The target is a GNAT family N-acetyltransferase from Lactobacillaceae.

Target sequence: MEIKSSNSLESSVYKDALALRKEVFIMEQGVSLELEVAGEKGPLYFTGYLDELPVATARAFEEEPGVWHIQRVAVKKEHRGQGLASELLNGIEVSARDHKINTLTLGAQDQAQAFYKKLGYQVVGEGFMEAGIAHHRMDKSLLS

Starting nanobody, numbered sequentially along the chain: EVQLVESGGGLVQAGGSLRLSCVASGITRPRYIMAWYRQPPGNERDWVATIIGRNTYYADSVKGRFTVSRDNAKNTLYLQMNSLEPEDTATYYCWDDGNRIWGQGTLVTVSS

The two are predicted to dock like this:
């Protein structure tokens, strides 16, 4: 999978990322369109491609010095179960190290914790609700 | 539940200043991305400014006139609006990205 990134809302990377998020979060999961598209400027967007087809996406922002927060991880339904989410997250980790980031963090759906644990993330803090789904924060240190 | 309440709107003369506040209650986790949007009468909601961690971003139409900031101890997001023009007339909304919620809005009317 080829992984491309951009912080420009005019880029094909962003436009492809938005289209994937609409497909996964709005059409499949019922998140409202207004809520999904709000707050788009600022983050670095990542889109993964198979033969120029966008199949996976996420975004990252620096929540504190040295800490990237990853959001909106989505994989196209027909391409799930092929390790694409793991490959995308590994690509984001490479980019984070290039940006001198020491920690990756995310809000994981509780049902997805085993997946992130295999990638070296650990649960931190108390649970919370986001868009009606139970989550926990999970962190991965890049210093070791 | 997390709720956002905007305040500080009102009637102001062109060239004047206002400071909007957005107070968050029911906090379940730190809020990292917050934004201001505005909806002019009869128009769509437009992005105004975003604060992400320590970084701020502005729409071209408000750069140099508006400043977004926050006070984490008070759970409050601010928008300082200077050199207001009639085109700034709108209902201003606070947005919290983590909880994907809007406030109810505060009306700003700028008269010439």
């Amino acid at each position: 999978m080829e992984i491309k990134s951009s912080n420009s809302l005019e880029s094909s990377v962003y436009k492809d990322a938005l289209a994937l998020r609409k497909e996964v979060f709005i059409m499949e999961q019922g998140v409202s369109l207004e809520l999904e598209v709000a707050g788009e400027k600022g983050p670095l967007y990542f889109t993964g491609y198979l033969d120029e087809l966008p199949v996976a996406t996420a975004r990252a922002f620096e929540e504190e010095p040295g800490v990237w927060h990853i959001q909106r991880v989505a994989v196209k339904k027909e391409h799930r179960g092929q390790g694409l989410a793991s490959e995308l997250l590994n690509g984001i980790e490479v980019s984070a190290r290039d940006h001198k980031i020491n920690t990756l963090t995310l809000g994981a759906q509780d049902q997805a914790q085993a997946f992130y644990k295999k990638l070296g993330y650990q649960v931190v803090g108390e649970g919370f609700m986001e868009a009606g789904i139970a989550h926990h924060r999970m962190d991965k240190s890049l210093l070791s | 539940e997390v709720q956002l309440v905007e305040s500080g709107g009102g009637l102001v003369q062109a060239g004047g200043s206002l400071r909007l506040s957005c107070v968050a209650s029911g906090i379940t986790r730190p809020r990292y991305i917050m934004a201001w949007y505005r909806q002019p009468p009869g128009n769509e909601r437009d992005w105004v400014a975003t604060i992400i961690g320590r970084n701020t971003y502005y729409a071209d139409s408000v750069k140099g006139r508006f400043t977004v900031s926050r006070d984490n101890a008070k759970n409050t997001l601010y928008l300082q609006m200077n050199s207001l023009e009639p085109e700034d007339t709108a209902t201003y909304y606070c947005w919290d990205d983590g909880n994907r919620i809007w406030g109810q809005g505060t009306l700003v009317t700028v008269s010439s």

None of these binders has been made or tested, and every structure and binding effect described is a prediction.

What does R29S do in the binder's CDR1 loop? Arg29 rests against the target's Phe128 and forms a salt bridge with its Glu130. Predicted binding is stronger, and this candidate becomes the working design. Ser29 touches both target residues, while the binder's Pro30 now reaches Phe128 and its Thr28 hydrogen-bonds to the backbone of target Met129. A smaller side chain may let the loop settle closer.

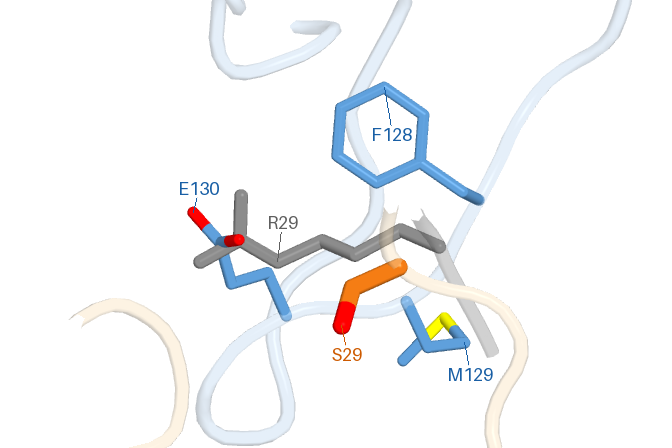
R29S near the target's Phe128, Met129 and Glu130, with the old binder overlaid on the new pose, the old side chain gray, the new one orange and target residues blue. These views use one predicted model apiece and draw its polar contacts as dashes; the text follows the consensus of the predictions, so the two can differ.

What if S29R is paired with G53F in CDR2? Ser29 lies against the target's Phe128 and Glu130, and Gly53 only grazes its Phe61 and Glu63. The predicted effect is strongly negative, and the binder cannot be placed with confidence. The starting design docks with Arg29, so the likelier culprit is a phenyl ring crowding the space beside Gly53.

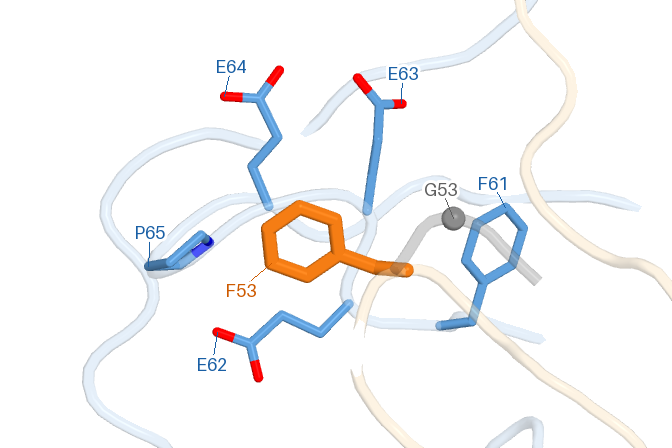
G53F beside the target's stretch from Phe61 to Pro65.

How do Y32P and G53D fare together? Tyr32 in CDR1 sits against the target's Phe61, Glu63 and His69 and hydrogen-bonds to its Arg137, with Gly53 just brushing the first two. By the model, this candidate is far less likely to bind, and no reliable pose emerges. Proline could distort the loop, or aspartate could repel the target's glutamates.

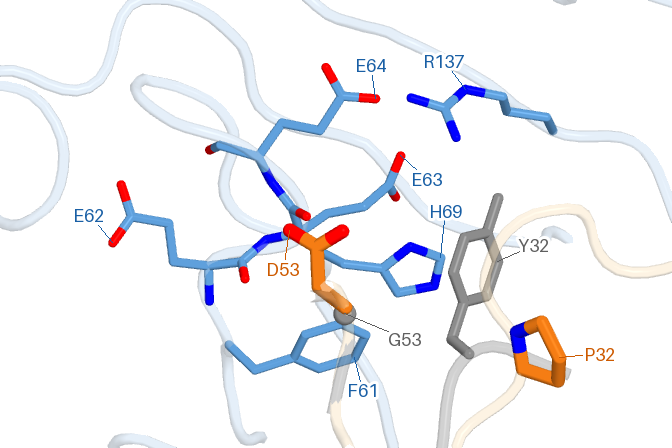
Y32P and G53D overlaid on the earlier design's pose, near target residues including Phe61, Glu63, His69 and Arg137.

What happens with N99Y in CDR3? Asn99 hydrogen-bonds to the backbone of the target's Ala131. Predicted binding weakens. Tyr99 leans on target Glu130 without that bond, and in CDR1, Ser29 loses touch with Glu130 and Pro30 with target Phe128. An amide seems to suit this exposed backbone better than a bulky ring.

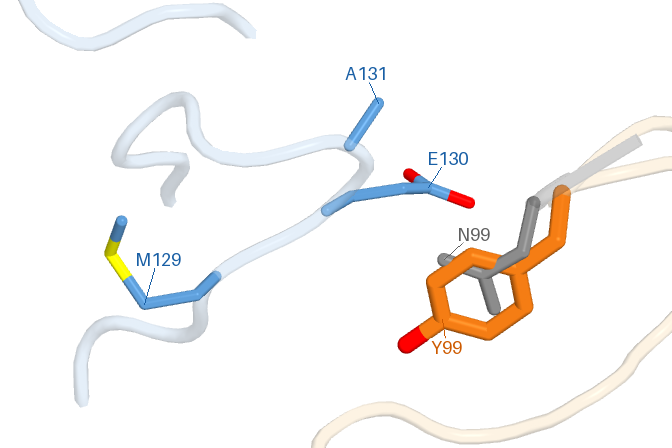
N99Y beside the target's Met129, Glu130 and Ala131.

What about N99Q with R100E? Asn99 has its bond to the backbone of target Ala131, while Arg100 touches the target's Val31 and sits near the like charge of its Arg72. The predicted effect is sharply negative, and the docking becomes uncertain. Reversing the charge might relieve repulsion from Arg72, but the target's Glu36 is also nearby and could repel a glutamate.

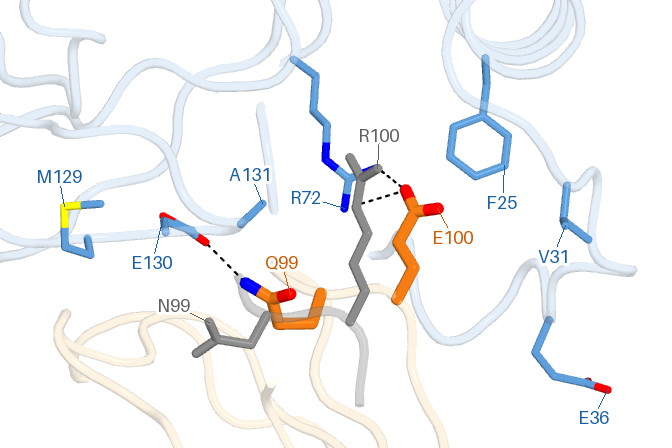
N99Q and R100E among target residues including Val31, Glu36, Arg72 and Ala131.

Does R54H make a difference? In the working design, Arg54 of CDR2 lies against the target's Glu64 and Pro65. Predicted binding is essentially unchanged, and the swap is not adopted. His54 keeps only the Glu64 contact, which suggests that neither the Pro65 contact nor arginine's charge contributes much.

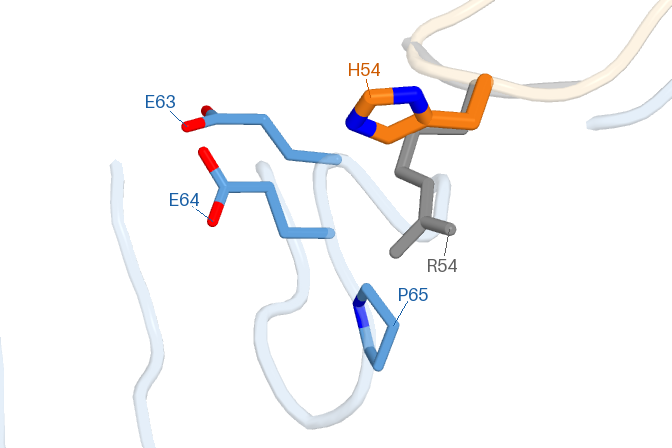
R54H next to the target's Glu63, Glu64 and Pro65.

What does D97T do to CDR3? Asp97 forms salt bridges with the target's Arg59 and Arg72. The model finds this candidate much less likely to bind and gives it no dependable pose. Neutral threonine cannot balance those arginines, so this lone swap points to the aspartate as an anchor of the interface.

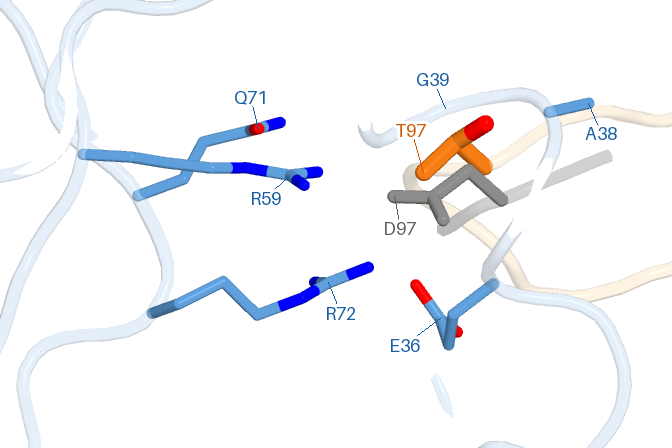
D97T with target residues including Arg59, Gln71 and Arg72.

How does the binder respond to Y32H plus I52M? Tyr32 contacts the target's Phe61, Glu63, His69 and Arg137, and Ile52 in CDR2 touches its Pro43 and Phe61. The predicted effect is positive, and both swaps enter the working design. His32 gives up the hydrogen bond to Arg137 but keeps the other contacts, while Met52 also reaches target Gly42. A compact ring and a flexible hydrophobic chain may fit better around Phe61, though neither swap can be credited alone.

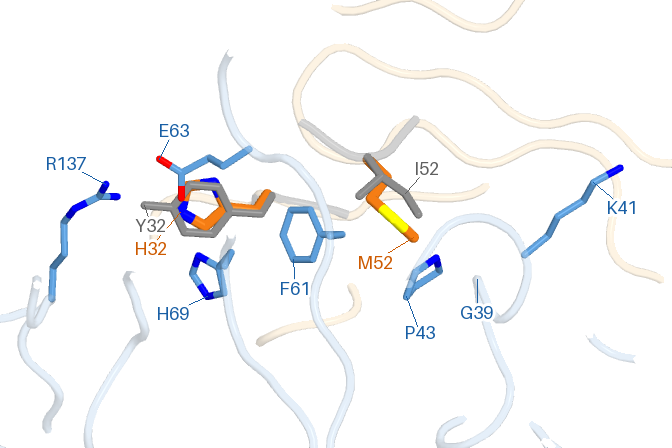
Y32H and I52M around target residues including Pro43, Phe61, Glu63 and His69.

What follows from H32N? The binder's His32 nestles against the target's Phe61, Glu63 and His69. Predicted binding is weaker. Asn32 still touches Phe61 and gains a hydrogen bond to Glu63, but it no longer reaches His69. Filling this spot with a ring appears to be worth more than the new bond.

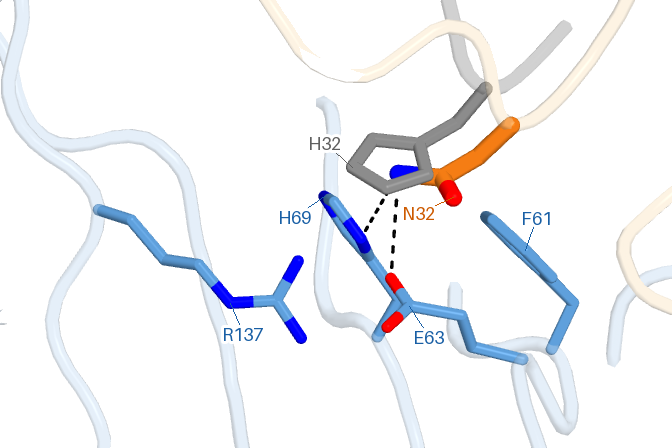
H32N with the target's Phe61, Glu63, His69 and Arg137.

Where do S29Y and T50G lead? Ser29 contacts the target's Phe128 and Glu130, while Thr50 in CDR2 lightly touches its Gly39. This candidate is far less likely to bind, by the model. Tyr29 keeps only Phe128, and Gly50 has no consistent partner. The binder's Thr28 and Pro30 lose their holds on target Met129 and Phe128, and Arg100 loses a salt bridge to target Glu36. Tyrosine may prop CDR1 away, though glycine could also loosen CDR2.

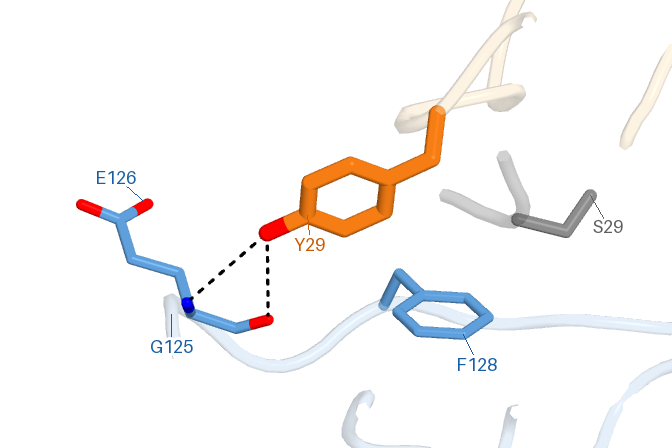
S29Y near the target's Gly125, Glu126 and Phe128, with the old binder overlaid on the new pose.

What comes of combining N99Q with R100N? Asn99 touches the target's Glu130 and bonds to its Ala131 backbone. Arg100 touches target Val31 and pairs with Glu36, but lies close to Arg72. Predicted binding is much stronger, making this the working design.

The longer Gln99 keeps asparagine's contacts and adds a hydrogen bond to the backbone of target Met129, which the binder's Thr28 releases. Asn100 bonds to the backbone of target Ser32. In the framework, Trp47 gains a backbone hydrogen bond to target Glu36, although the binder's Asp46 now sits near that like charge. Neutral amides plausibly satisfy exposed backbone while ending the repulsion from Arg72. The swaps share the credit, but Gln99's presence here suggests that Glu100 was the earlier pairing's problem.

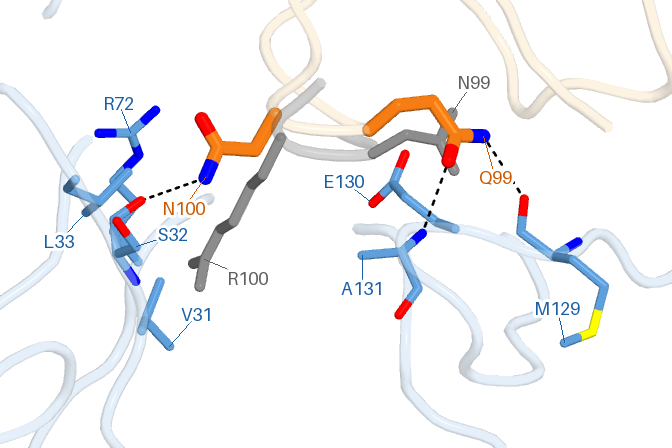
N99Q and R100N with target residues including Ser32, Arg72, Met129 and Ala131.

What if S29R and H32Y restore the original CDR1? Ser29 touches the target's Phe128 and Glu130, and His32 its Phe61, Glu63 and His69. The predicted effect is heavily negative. Arg29 regains the salt bridge to Glu130 and Tyr32 the hydrogen bond to target Arg137, but the binder's Pro30 leaves Phe128 and its Trp47 loses the bond to target Glu36. The larger side chains may compromise the overall fit.

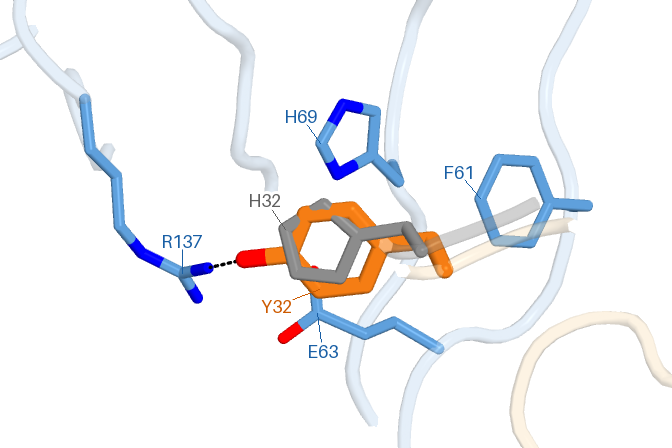
H32Y with the target's Phe61, Glu63, His69 and Arg137.

How do I33R and N100L play out? Ile33 in CDR1 rests on the target's Phe61, and Asn100 bonds to its Ser32 backbone. Predicted binding falls steeply. Arg33 bonds to the backbone of target Gly39 but brings a positive charge close to Arg59, while Leu100 trades the hydrogen bond for contact with target Leu33. The binder's Pro30, His32 and Trp47 also lose contacts. Either the charge repulsion or the missing bond could be responsible.

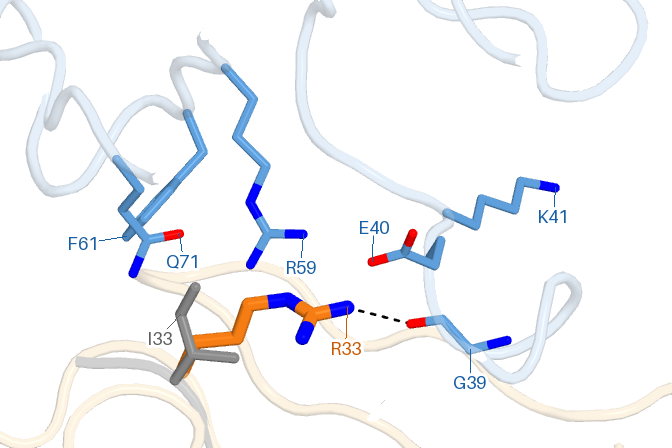
I33R among target residues including Gly39, Arg59 and Phe61.

What is the effect of G53R with Y57N in CDR2? Gly53 skims the target's Phe61, Glu62 and Glu63, and Tyr57 lies over its Gly42. The model rates binding as far less likely and settles on no trustworthy pose. Arginine would complement the glutamates, but there may be no room for it, and losing the tyrosine ring could add to the cost.

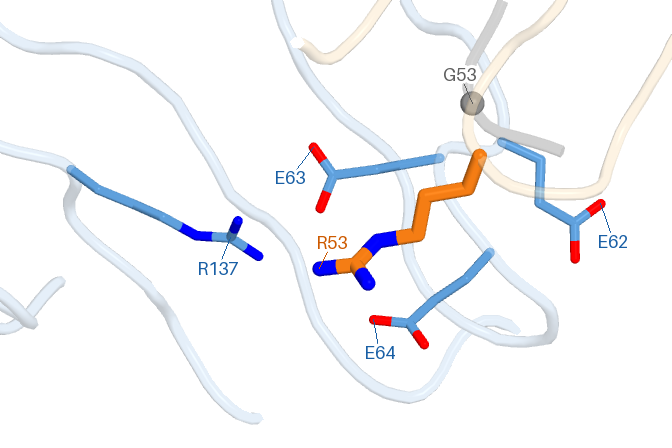
G53R beside the target's Glu62, Glu63, Glu64 and Arg137.

And Y57N alongside S29R? Tyr57 covers the target's Gly42, and Ser29 meets its Phe128 and Glu130. Predicted binding is much weaker, and the binder shifts on the target. Asn57 only brushes target Lys41. Arg29 pairs with Glu130, but again the binder's Pro30 leaves Phe128 and its Trp47 loses the bond to target Glu36. That repeated pattern casts suspicion on Arg29, without clearing Asn57.

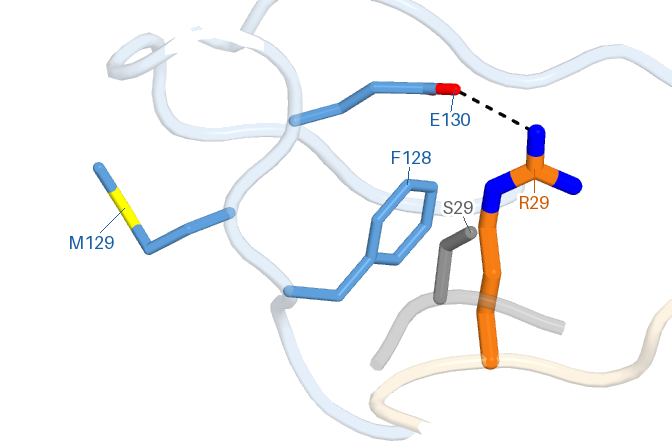
S29R with the target's Phe128, Met129 and Glu130.

What do N55D and N100Y bring? Asn55 in CDR2 makes glancing contact with the target's Glu62, and Asn100 holds its Ser32 backbone. The predicted effect is negative and large. Asp55 finds no steady partner. Tyr100 touches the target's Val31 and Leu35 and hydrogen-bonds to its Glu36 and Arg72, while the binder's Trp47 loses Glu36 and target Ala38. The new contacts do not explain the drop, though the ring may displace Glu36, or Asp55 may be repelled by Glu62.

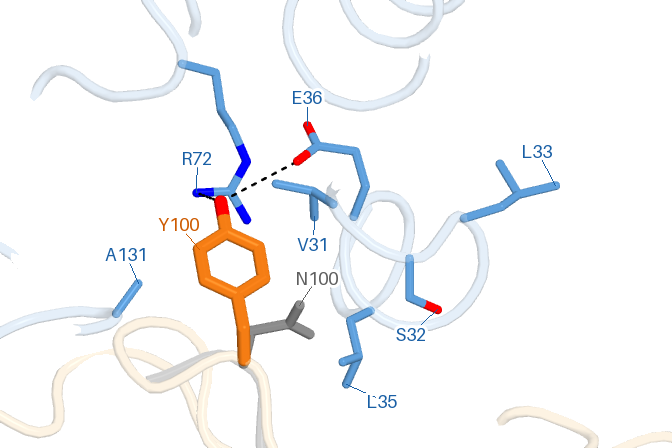
N100Y among target residues including Val31, Ser32, Leu35, Glu36 and Arg72.

What does T50I change? The binder's Thr50 sits at the edge of contact with the target's Gly39. By the model, this candidate is much less likely to bind. Ile50 presses on Gly39, but the framework's Trp47 loses both that residue and its backbone bond to target Glu36. The larger, nonpolar side chain seems to gain its contact at the tryptophan's expense.

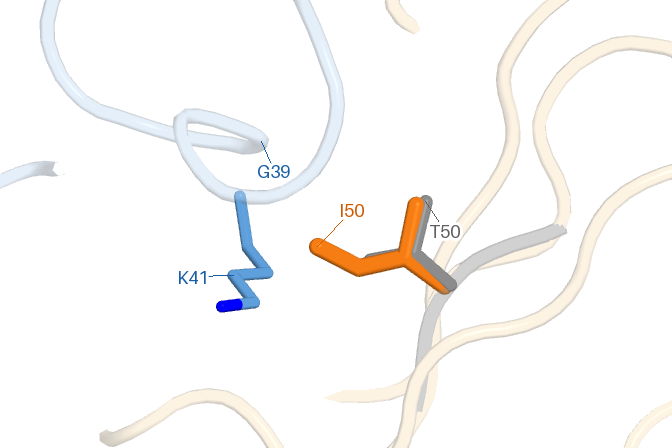
T50I near the target's Gly39 and Lys41.

The best design overall carries R29S, Y32H, I52M, N99Q and R100N. Its predicted binding is far stronger than the starting nanobody's, and its interface is modelled with confidence.

Final sequence: EVQLVESGGGLVQAGGSLRLSCVASGITSPRHIMAWYRQPPGNERDWVATIMGRNTYYADSVKGRFTVSRDNAKNTLYLQMNSLEPEDTATYYCWDDGQNIWGQGTLVTVSS

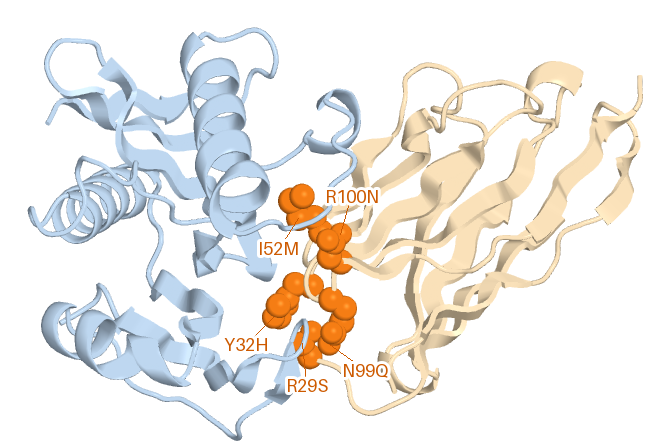
The final complex, with the target pale blue, the binder pale orange and the side chains that differ from the start as orange spheres.

The predictions favor a binder anchored by Asp97, whose negative charge meets the target's Arg59 and Arg72. Beside it, they favor neutral amides, with Gln99 bonding to the target backbone at Met129 and Ala131, and Asn100 at Ser32. Around the target's Phe61, the preferred set is a compact ring at binder position 32 and hydrophobic chains at 33 and 52. A small Ser29 appears to let the binder's Pro30 reach target Phe128, while its Trp47 and Tyr57 cover the target's stretch from Glu36 to Gly42.

The same predictions argue against removing Asp97's charge or putting bulky side chains at binder positions 29 and 50, or tyrosine at 99. More tentatively, since the evidence comes from paired swaps, they favor keeping Gly53 and avoiding charge at 33 and charge or bulk at 100. On this target, an added salt bridge or hydrogen bond seems a poor trade when it disturbs the fit of the residues around it.